The starting design was an antibody Fv, a heavy and a light variable domain, modelled against a largely helical face of a phosphocarrier protein from Lactonifactor.

Target sequence: MTEFQYKISDELGFHARPVGLLVELVKGMDTAVTITKDGNTVSADQLVALMTLNVKKGDVITITLEDDCDEAELEKVKKFVEQTF

Starting design: VH: QVQLVQSGAEVKKPGASVKVSCKASGYTSTFSIYSWVRQAPGQGLEWMGVILSPDYIEYAQKLQGRVTMTTDTSTSTAYMELRSLRSDDTAVYYCARERYKYMDVWGQGTTVTVSS VL: DIQMTQSPSSLSASVGDRVTITCRASEDISNELSWYQQKPGKAPKLLIYAADKLQTGVPSRFSGSGSGTDFTLTISSLQPEDFATYYCQQRVANDTFGQGTKLEIK

Folding the sequences together gives this model.
Amino acid sequence: MTEFQYKISDELGFHARPVGLLVELVKGMDTAVTITKDGNTVSADQLVALMTLNVKKGDVITITLEDDCDEAELEKVKKFVEQTF
Amino acid sequence: QVQLVQSGAEVKKPGASVKVSCKASGYTSTFSIYSWVRQAPGQGLEWMGVILSPDYIEYAQKLQGRVTMTTDTSTSTAYMELRSLRSDDTAVYYCARERYKYMDVWGQGTTVTVSS
Amino acid sequence: DIQMTQSPSSLSASVGDRVTITCRASEDISNELSWYQQKPGKAPKLLIYAADKLQTGVPSRFSGSGSGTDFTLTISSLQPEDFATYYCQQRVANDTFGQGTKLEIK
């Protein structure tokens, strides 16, 4: 299990368009990914669940890859999140 | 290279429905995100909606209740159905591949004519 | 809905001219704006995304700028193939387009 935290810099936080692309990315991966905000954890392959986290600019989220994934998969998710949110 | 090929022109009467298809070819993974845009003759572009997943679809408020957007992942095809057609629904209908910041691949357009 | 207002609605210019087209959003859209070019009978073509990012394959004479509510598309030296209609689109919610700016040969 590998995880990292990210502070949201996007003015709109989690909005449906980039969240949909995150879901597309995660569904192409071999490991399960979850996102936690304020103790609430949802699977990152469920668009509606991700939207219910109500993530806003300045919020800190935790992204968890449940298996010990290779460095390439971790870097892919981290890069996407940093470039998108 | 992704290409989007749409179904052919349609002529419809008021009150009918139309279903336009949009088939993706080239590179496509498991799910593709599609937007639909229409353009009435001599008018600008009008966004109709986006299907982000089978259970998350955003429709333009003006069209809510009359439009249904679906995908068939087994055939890499997106569909847009517009019901209760009126003469002011006469337009060219475009599908486009949705990316976060833009719509980069567009179908060739499908002309739908609604006349009595 | 976020309303997008383009200015001017039409413009006449000569080859070699510098052309500026503006787009105003009814509320703050950060940098979530794209520019498209459309020629008669053709689908729109993406030029600029994220307000100022040039799409691959688009000539460098095209540039975009702006943030918040006011955005500009600039063509630094107009070419014959640039006569078209240009649309801005906000990418925040319901993805509304501007009404278009028709660029015509003078």

Residues are numbered sequentially along each chain, not by an antibody scheme. All structures and outcomes described here were computed, not measured.

The target's Arg17 lay at the centre of the site, forming salt bridges with heavy Glu58, heavy Glu98 and light Asp95. Heavy Arg99 paired with target Glu24, while heavy Ile33, Leu52, Tyr56 and Tyr100 covered the surrounding, mostly nonpolar surface. This design was the initial running best.

## Variant 1: heavy L52P and R99K

Heavy Leu52, in CDR-H2, rested against target Ala16, Arg17 and Leu47, and heavy Arg99, in CDR-H3, bridged to Glu24. The double mutant was predicted to bind far more loosely than the running best. It gave no reliable pose. Proline may have distorted the loop, or lysine may have paired less well, but the effects could not be separated.

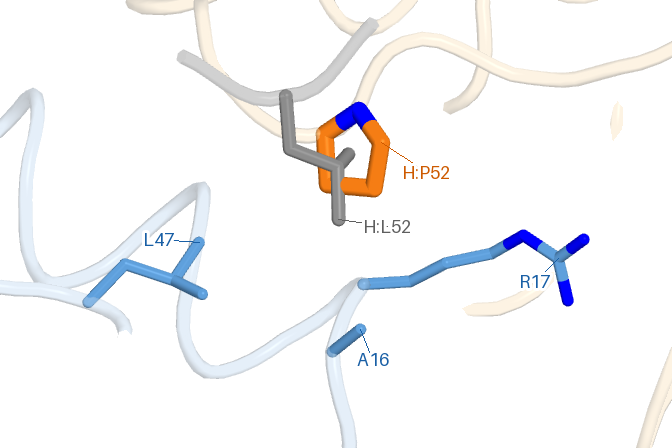
Heavy L52P beside target Ala16, Arg17 and Leu47, with the old side chain gray, the new one orange and target residues blue. Each close-up shows one of several predicted models, with close polar atoms joined by dashes; a bond that most other predictions lack is treated as absent in the text.

## Variant 2: heavy E98H

Heavy Glu98, in CDR-H3, lay against target Arg17 and formed a salt bridge with it. With histidine in its place, predicted binding was greatly diminished. The complex could not be modelled with confidence, probably because a mostly neutral ring cannot replace a carboxylate beside arginine.

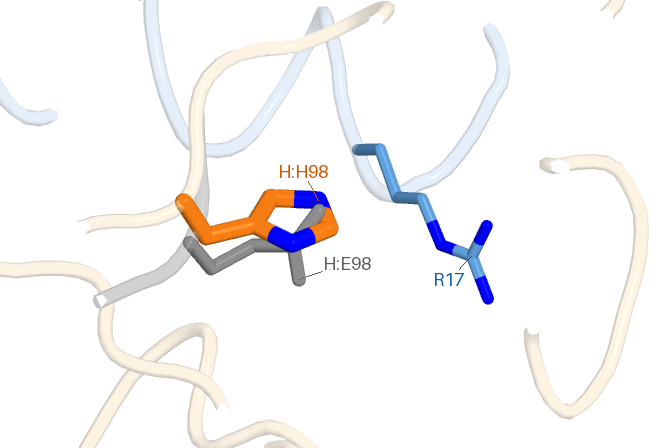
Heavy E98H beside target Arg17.

## Variant 3: heavy R99Y and Y100I

Heavy Arg99 paired with target Glu24, while heavy Tyr100 hydrogen-bonded to Asp10 and touched His15, Pro18, Leu21 and Thr84. Together the mutations impaired predicted binding. No dependable pose emerged, and the loss of either the charge or the broad ring at 100 could have been responsible.

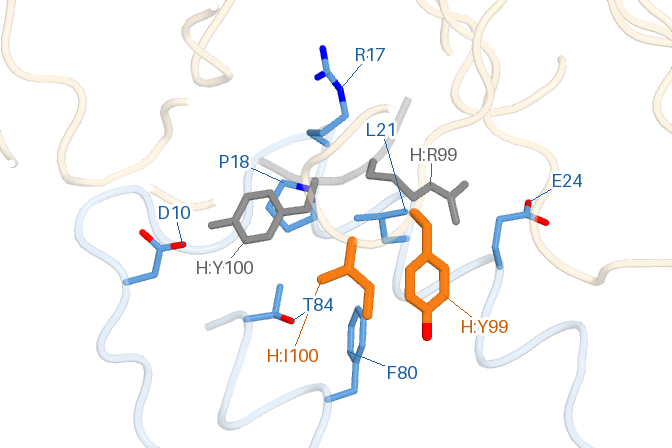
Heavy R99Y and Y100I with target residues including Asp10, Pro18, Leu21, Glu24 and Thr84.

## Variant 4: heavy I33L and E98D

Heavy Ile33, in CDR-H1, touched target Gly20 and Leu21, and heavy Glu98 bridged to Arg17. Here the pair raised predicted binding, and both were carried forward in a new running best.

Leu33 kept the old contacts and also reached Arg17, while the shorter Asp98 preserved the salt bridge. Heavy Tyr100 gained a hydrogen bond to target His15. Light Glu32 was no longer close to the like-charged target Asp10, and light Val92 lost contact with Leu12. These conservative changes may have refined the fit, though neither could be credited alone.

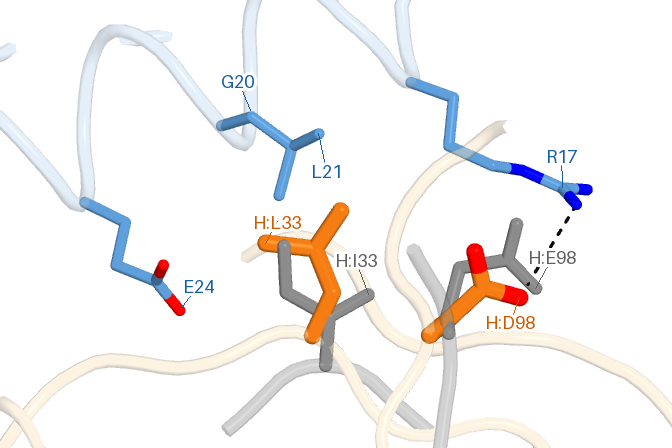
Heavy I33L and E98D with target Arg17, Gly20, Leu21 and Glu24.

## Variant 5: heavy L52F

In the running best, heavy Leu52 sat against target Ala16 and Arg17. The phenylalanine variant was predicted to bind more loosely. Its ring touched Gly20 instead, suggesting that it was too bulky for the space leucine had filled.

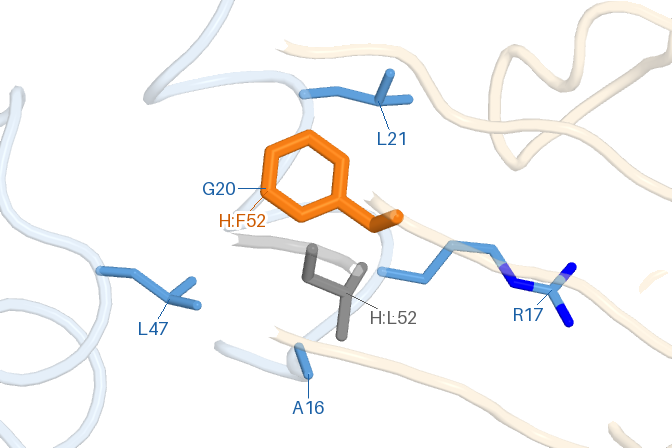
Heavy L52F with target Ala16, Arg17, Gly20, Leu21 and Leu47.

## Variant 6: heavy Y56W and E58K

In CDR-H2, heavy Tyr56 covered target Ala16 and Leu47, and heavy Glu58 paired with Arg17. In the presence of both mutations, computed binding appeared much diminished. The pose was uncertain. Lysine may have repelled Arg17, or tryptophan may have crowded its neighbours.

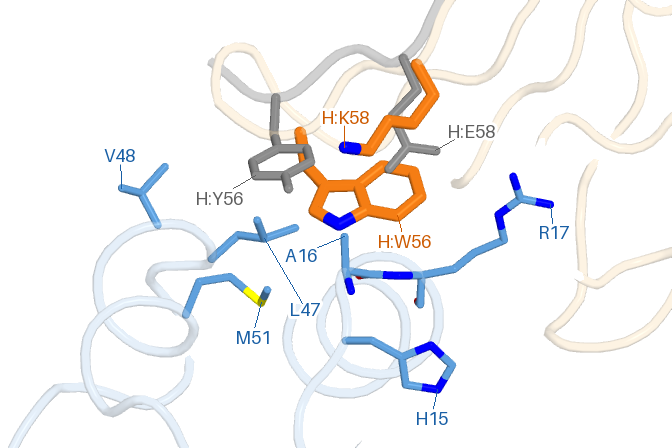
Heavy Y56W and E58K, overlaid on the earlier design's pose, with target residues including Ala16, Arg17 and Leu47.

## Variant 7: heavy L33F and light D95T

Heavy Leu33 touched target Arg17, Gly20 and Leu21, and light Asp95, in CDR-L3, bridged to Arg17. This combination severely impaired predicted binding. With no trustworthy pose, added bulk at 33 and lost charge at 95 both remained possible causes.

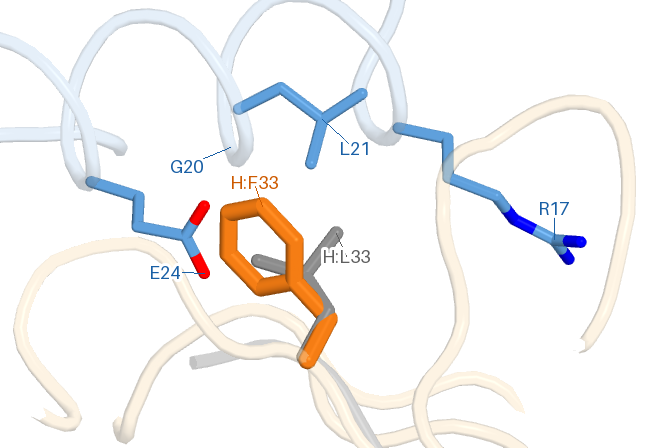
Heavy L33F, overlaid on the earlier design's pose, with target Arg17, Gly20, Leu21 and Glu24.

## Variant 8: heavy R99M

This mutation changed heavy Arg99, the partner of target Glu24, to a long but uncharged residue. Here methionine lowered predicted binding. It made no stable target contact, and the pose shifted. Heavy Leu52 moved from Ala16 to Leu21 and Glu24, heavy Ser53 hydrogen-bonded to Glu24, and heavy Phe31 and Leu33 lost contact with Glu24 and Gly20, respectively. The salt bridge had probably helped hold the Fv in register.

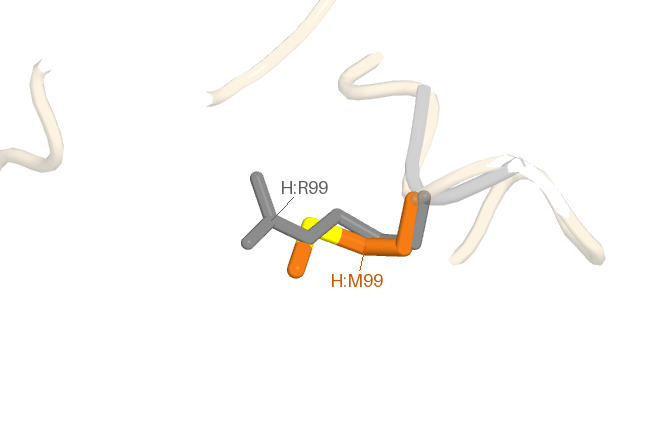
Heavy R99M, with the old binder overlaid on the new pose and no target residue near enough to draw.

## Variant 9: light R91T

Light Arg91, in CDR-L3, lay close to target Arg17, placing two positive charges together. The threonine variant was predicted to bind far more loosely than the running best. No convincing pose was found. The contacts did not explain this, since removing a like charge would ordinarily be expected to help.

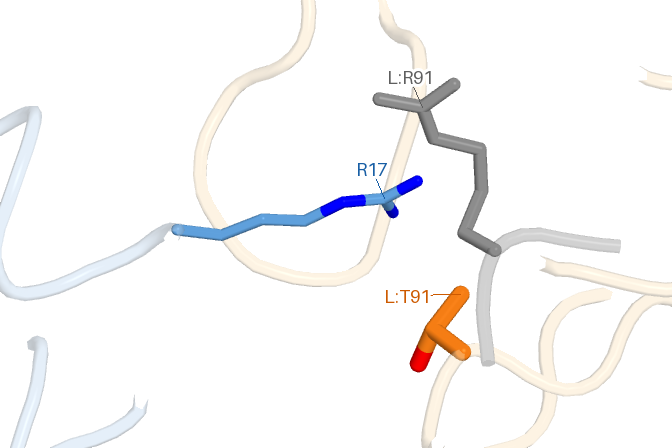
Light R91T beside target Arg17.

## Variant 10: heavy R99N

Heavy Arg99, which bridged to target Glu24, was replaced by a short, neutral amide. With asparagine present, predicted binding fell sharply. The Fv could not be placed reliably. Taken with the methionine result, this suggested that neither length nor polarity sufficed without positive charge.

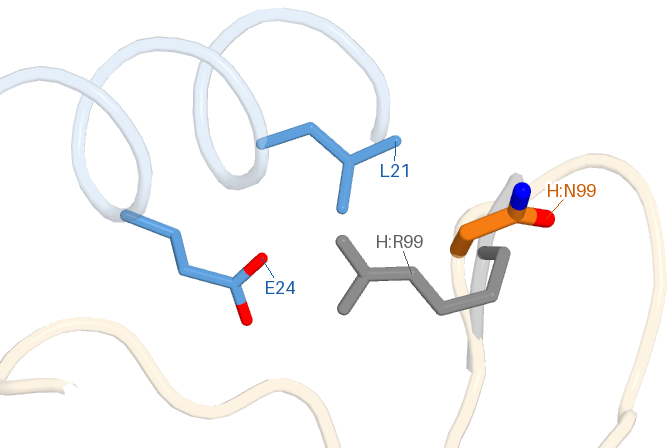
Heavy R99N, overlaid on the earlier design's pose, with target Leu21 and Glu24.

## Variant 11: light R91K

This mutation kept the positive charge of light Arg91, near target Arg17, but changed the group carrying it. It impaired predicted binding. Lys91 made a backbone hydrogen bond with Arg17, and the pose shifted. Heavy Lys101 gained a salt bridge to target Asp10, but light Glu32 also approached that acid. Heavy Leu33 lost Arg17 and Gly20, and heavy Phe31 lost Glu24. Since threonine had also fared poorly, arginine itself may have supported the arrangement of the loops.

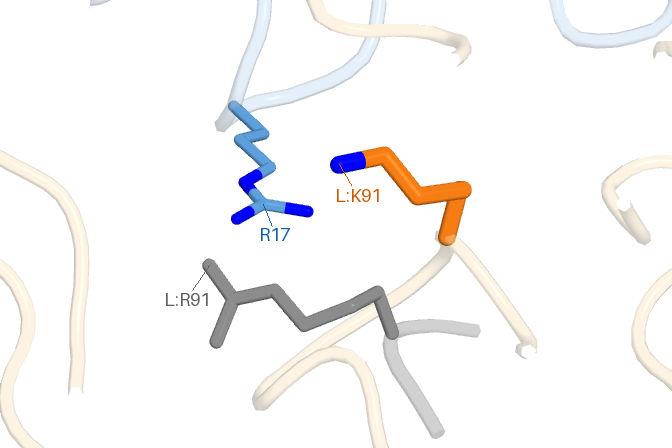
Light R91K beside target Arg17.

## Variant 12: heavy D98T

Heavy Asp98 touched target Arg17 and paired with its charge. Here threonine greatly lowered predicted binding. The pose was unreliable. Threonine is close to aspartate in size, so the missing negative charge was the likely cause.

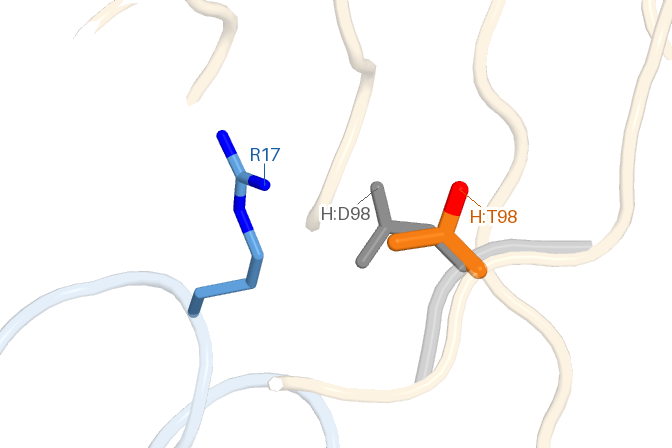
Heavy D98T, overlaid on the earlier design's pose, with target Arg17.

## Variant 13: heavy Y100W

In the running best, heavy Tyr100 hydrogen-bonded to target His15 and lay against His15, Arg17 and Pro18. The tryptophan variant was predicted to bind far more tightly and became the running best.

Trp100 gave up the hydrogen bond but kept the three packing partners and extended to Leu21 and Thr84. The larger ring probably buried more of this patch, which appeared to matter more than one polar contact.

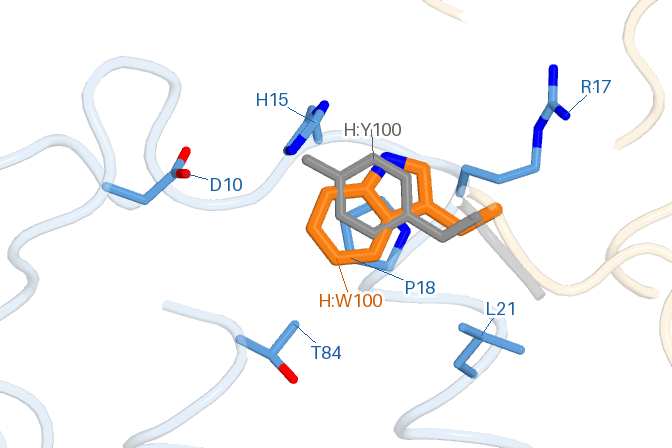
Heavy Y100W with target Asp10, His15, Arg17, Pro18, Leu21 and Thr84.

## Variant 14: heavy D98R

This mutation reversed the charge of heavy Asp98, a salt-bridge partner of target Arg17. In its presence, computed binding appeared greatly diminished. No credible pose resulted. Repulsion from Arg17 was plausible, although histidine and threonine had already suggested that losing the acid was enough.

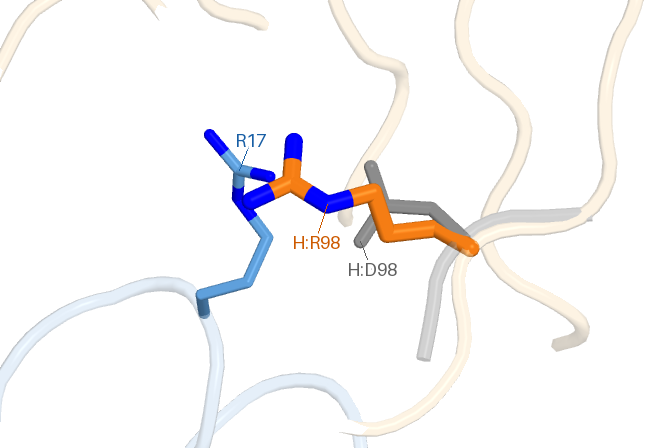
Heavy D98R, overlaid on the earlier design's pose, with target Arg17.

## Variant 15: heavy L33K

Heavy Leu33 now rested on target Gly20 and Leu21. Lysine severely impaired predicted binding. The model settled on no clear pose, perhaps because a positive charge was poorly tolerated on a nonpolar patch so near Arg17.

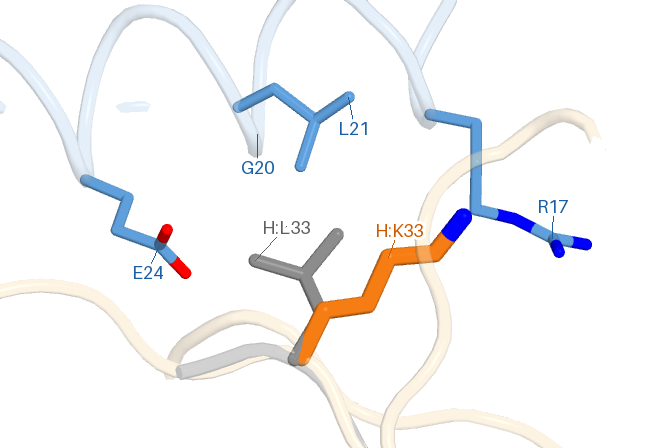
Heavy L33K, overlaid on the earlier design's pose, with target Arg17, Gly20, Leu21 and Glu24.

## Variant 16: heavy L52G

Heavy Leu52 contacted target Ala16, Arg17 and Leu47 in the running best. Here glycine lowered predicted binding by a wide margin. The pose was again uncertain. Removing the side chain probably left a gap and loosened the loop; together with the phenylalanine result, this pointed to a preference for intermediate size.

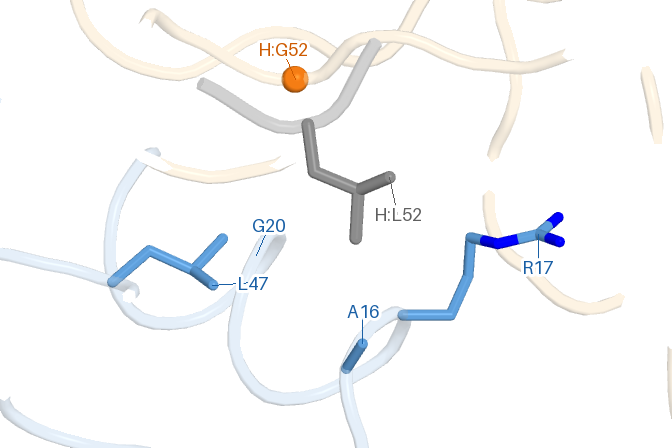
Heavy L52G, overlaid on the earlier design's pose, with target Ala16, Arg17, Gly20 and Leu47.

## Variant 17: heavy S35D

Heavy Ser35, in CDR-H1, had no consistent contact with the target. The aspartate variant was predicted to bind more tightly than the running best and replaced it.

Asp35 formed a salt bridge with target Arg17, which lost its bridge to heavy Glu58 and its contact with heavy Val50. Heavy Leu33 gained contact with Glu24 and heavy Asp55 with Val48, while heavy Leu52 lost Leu47. Because Arg17 exchanged one acidic partner for another, the gain probably reflected better placement of the charge.

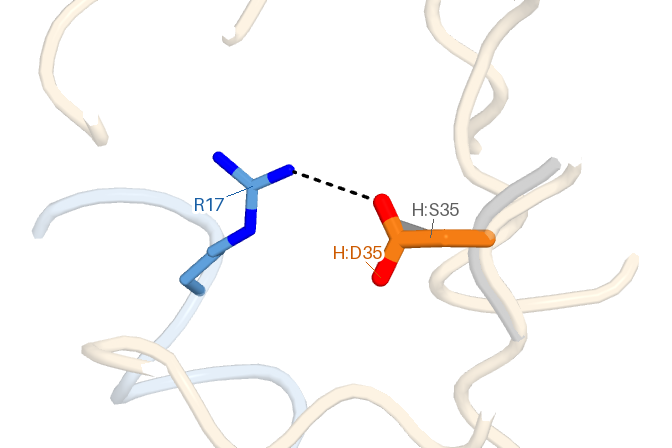
Heavy S35D beside target Arg17.

## The resulting design

The best design overall carried heavy I33L, S35D, E98D and Y100W, with the light chain unchanged. Its interface was modelled with confidence, and its predicted binding was far stronger than that of the starting design.

Final design: VH: QVQLVQSGAEVKKPGASVKVSCKASGYTSTFSLYDWVRQAPGQGLEWMGVILSPDYIEYAQKLQGRVTMTTDTSTSTAYMELRSLRSDDTAVYYCARDRWKYMDVWGQGTTVTVSS VL: DIQMTQSPSSLSASVGDRVTITCRASEDISNELSWYQQKPGKAPKLLIYAADKLQTGVPSRFSGSGSGTDFTLTISSLQPEDFATYYCQQRVANDTFGQGTKLEIK

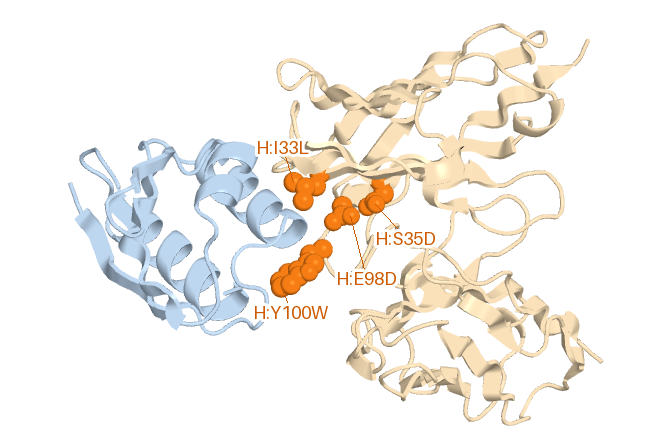
The whole final complex, with the target pale blue, the binder pale orange and side chains that differ from the start as orange spheres.

## What the target wanted

The predictions favored a cluster of acids around target Arg17, supplied by heavy Asp35, heavy Asp98 and light Asp95. The evidence was strongest at heavy 98, where every non-acidic replacement fared far worse; light 95 was never changed alone. Target Glu24 was best served by a long, positive side chain, heavy Arg99.

Around these charges, the predictions favored nonpolar side chains sized to each patch: tryptophan at heavy 100 over His15, Pro18 and Thr84, leucine at heavy 33 over Gly20 and Leu21, and leucine at heavy 52 against Ala16 and Arg17. Heavy Tyr56 covered Ala16, Leu47 and Val48, though its contribution was not isolated.

The predictions argued against removing the charge at heavy 98 or 99, placing lysine at heavy 33, and using either glycine or a bulky ring at heavy 52. They also favored keeping light Arg91, despite its like charge beside target Arg17.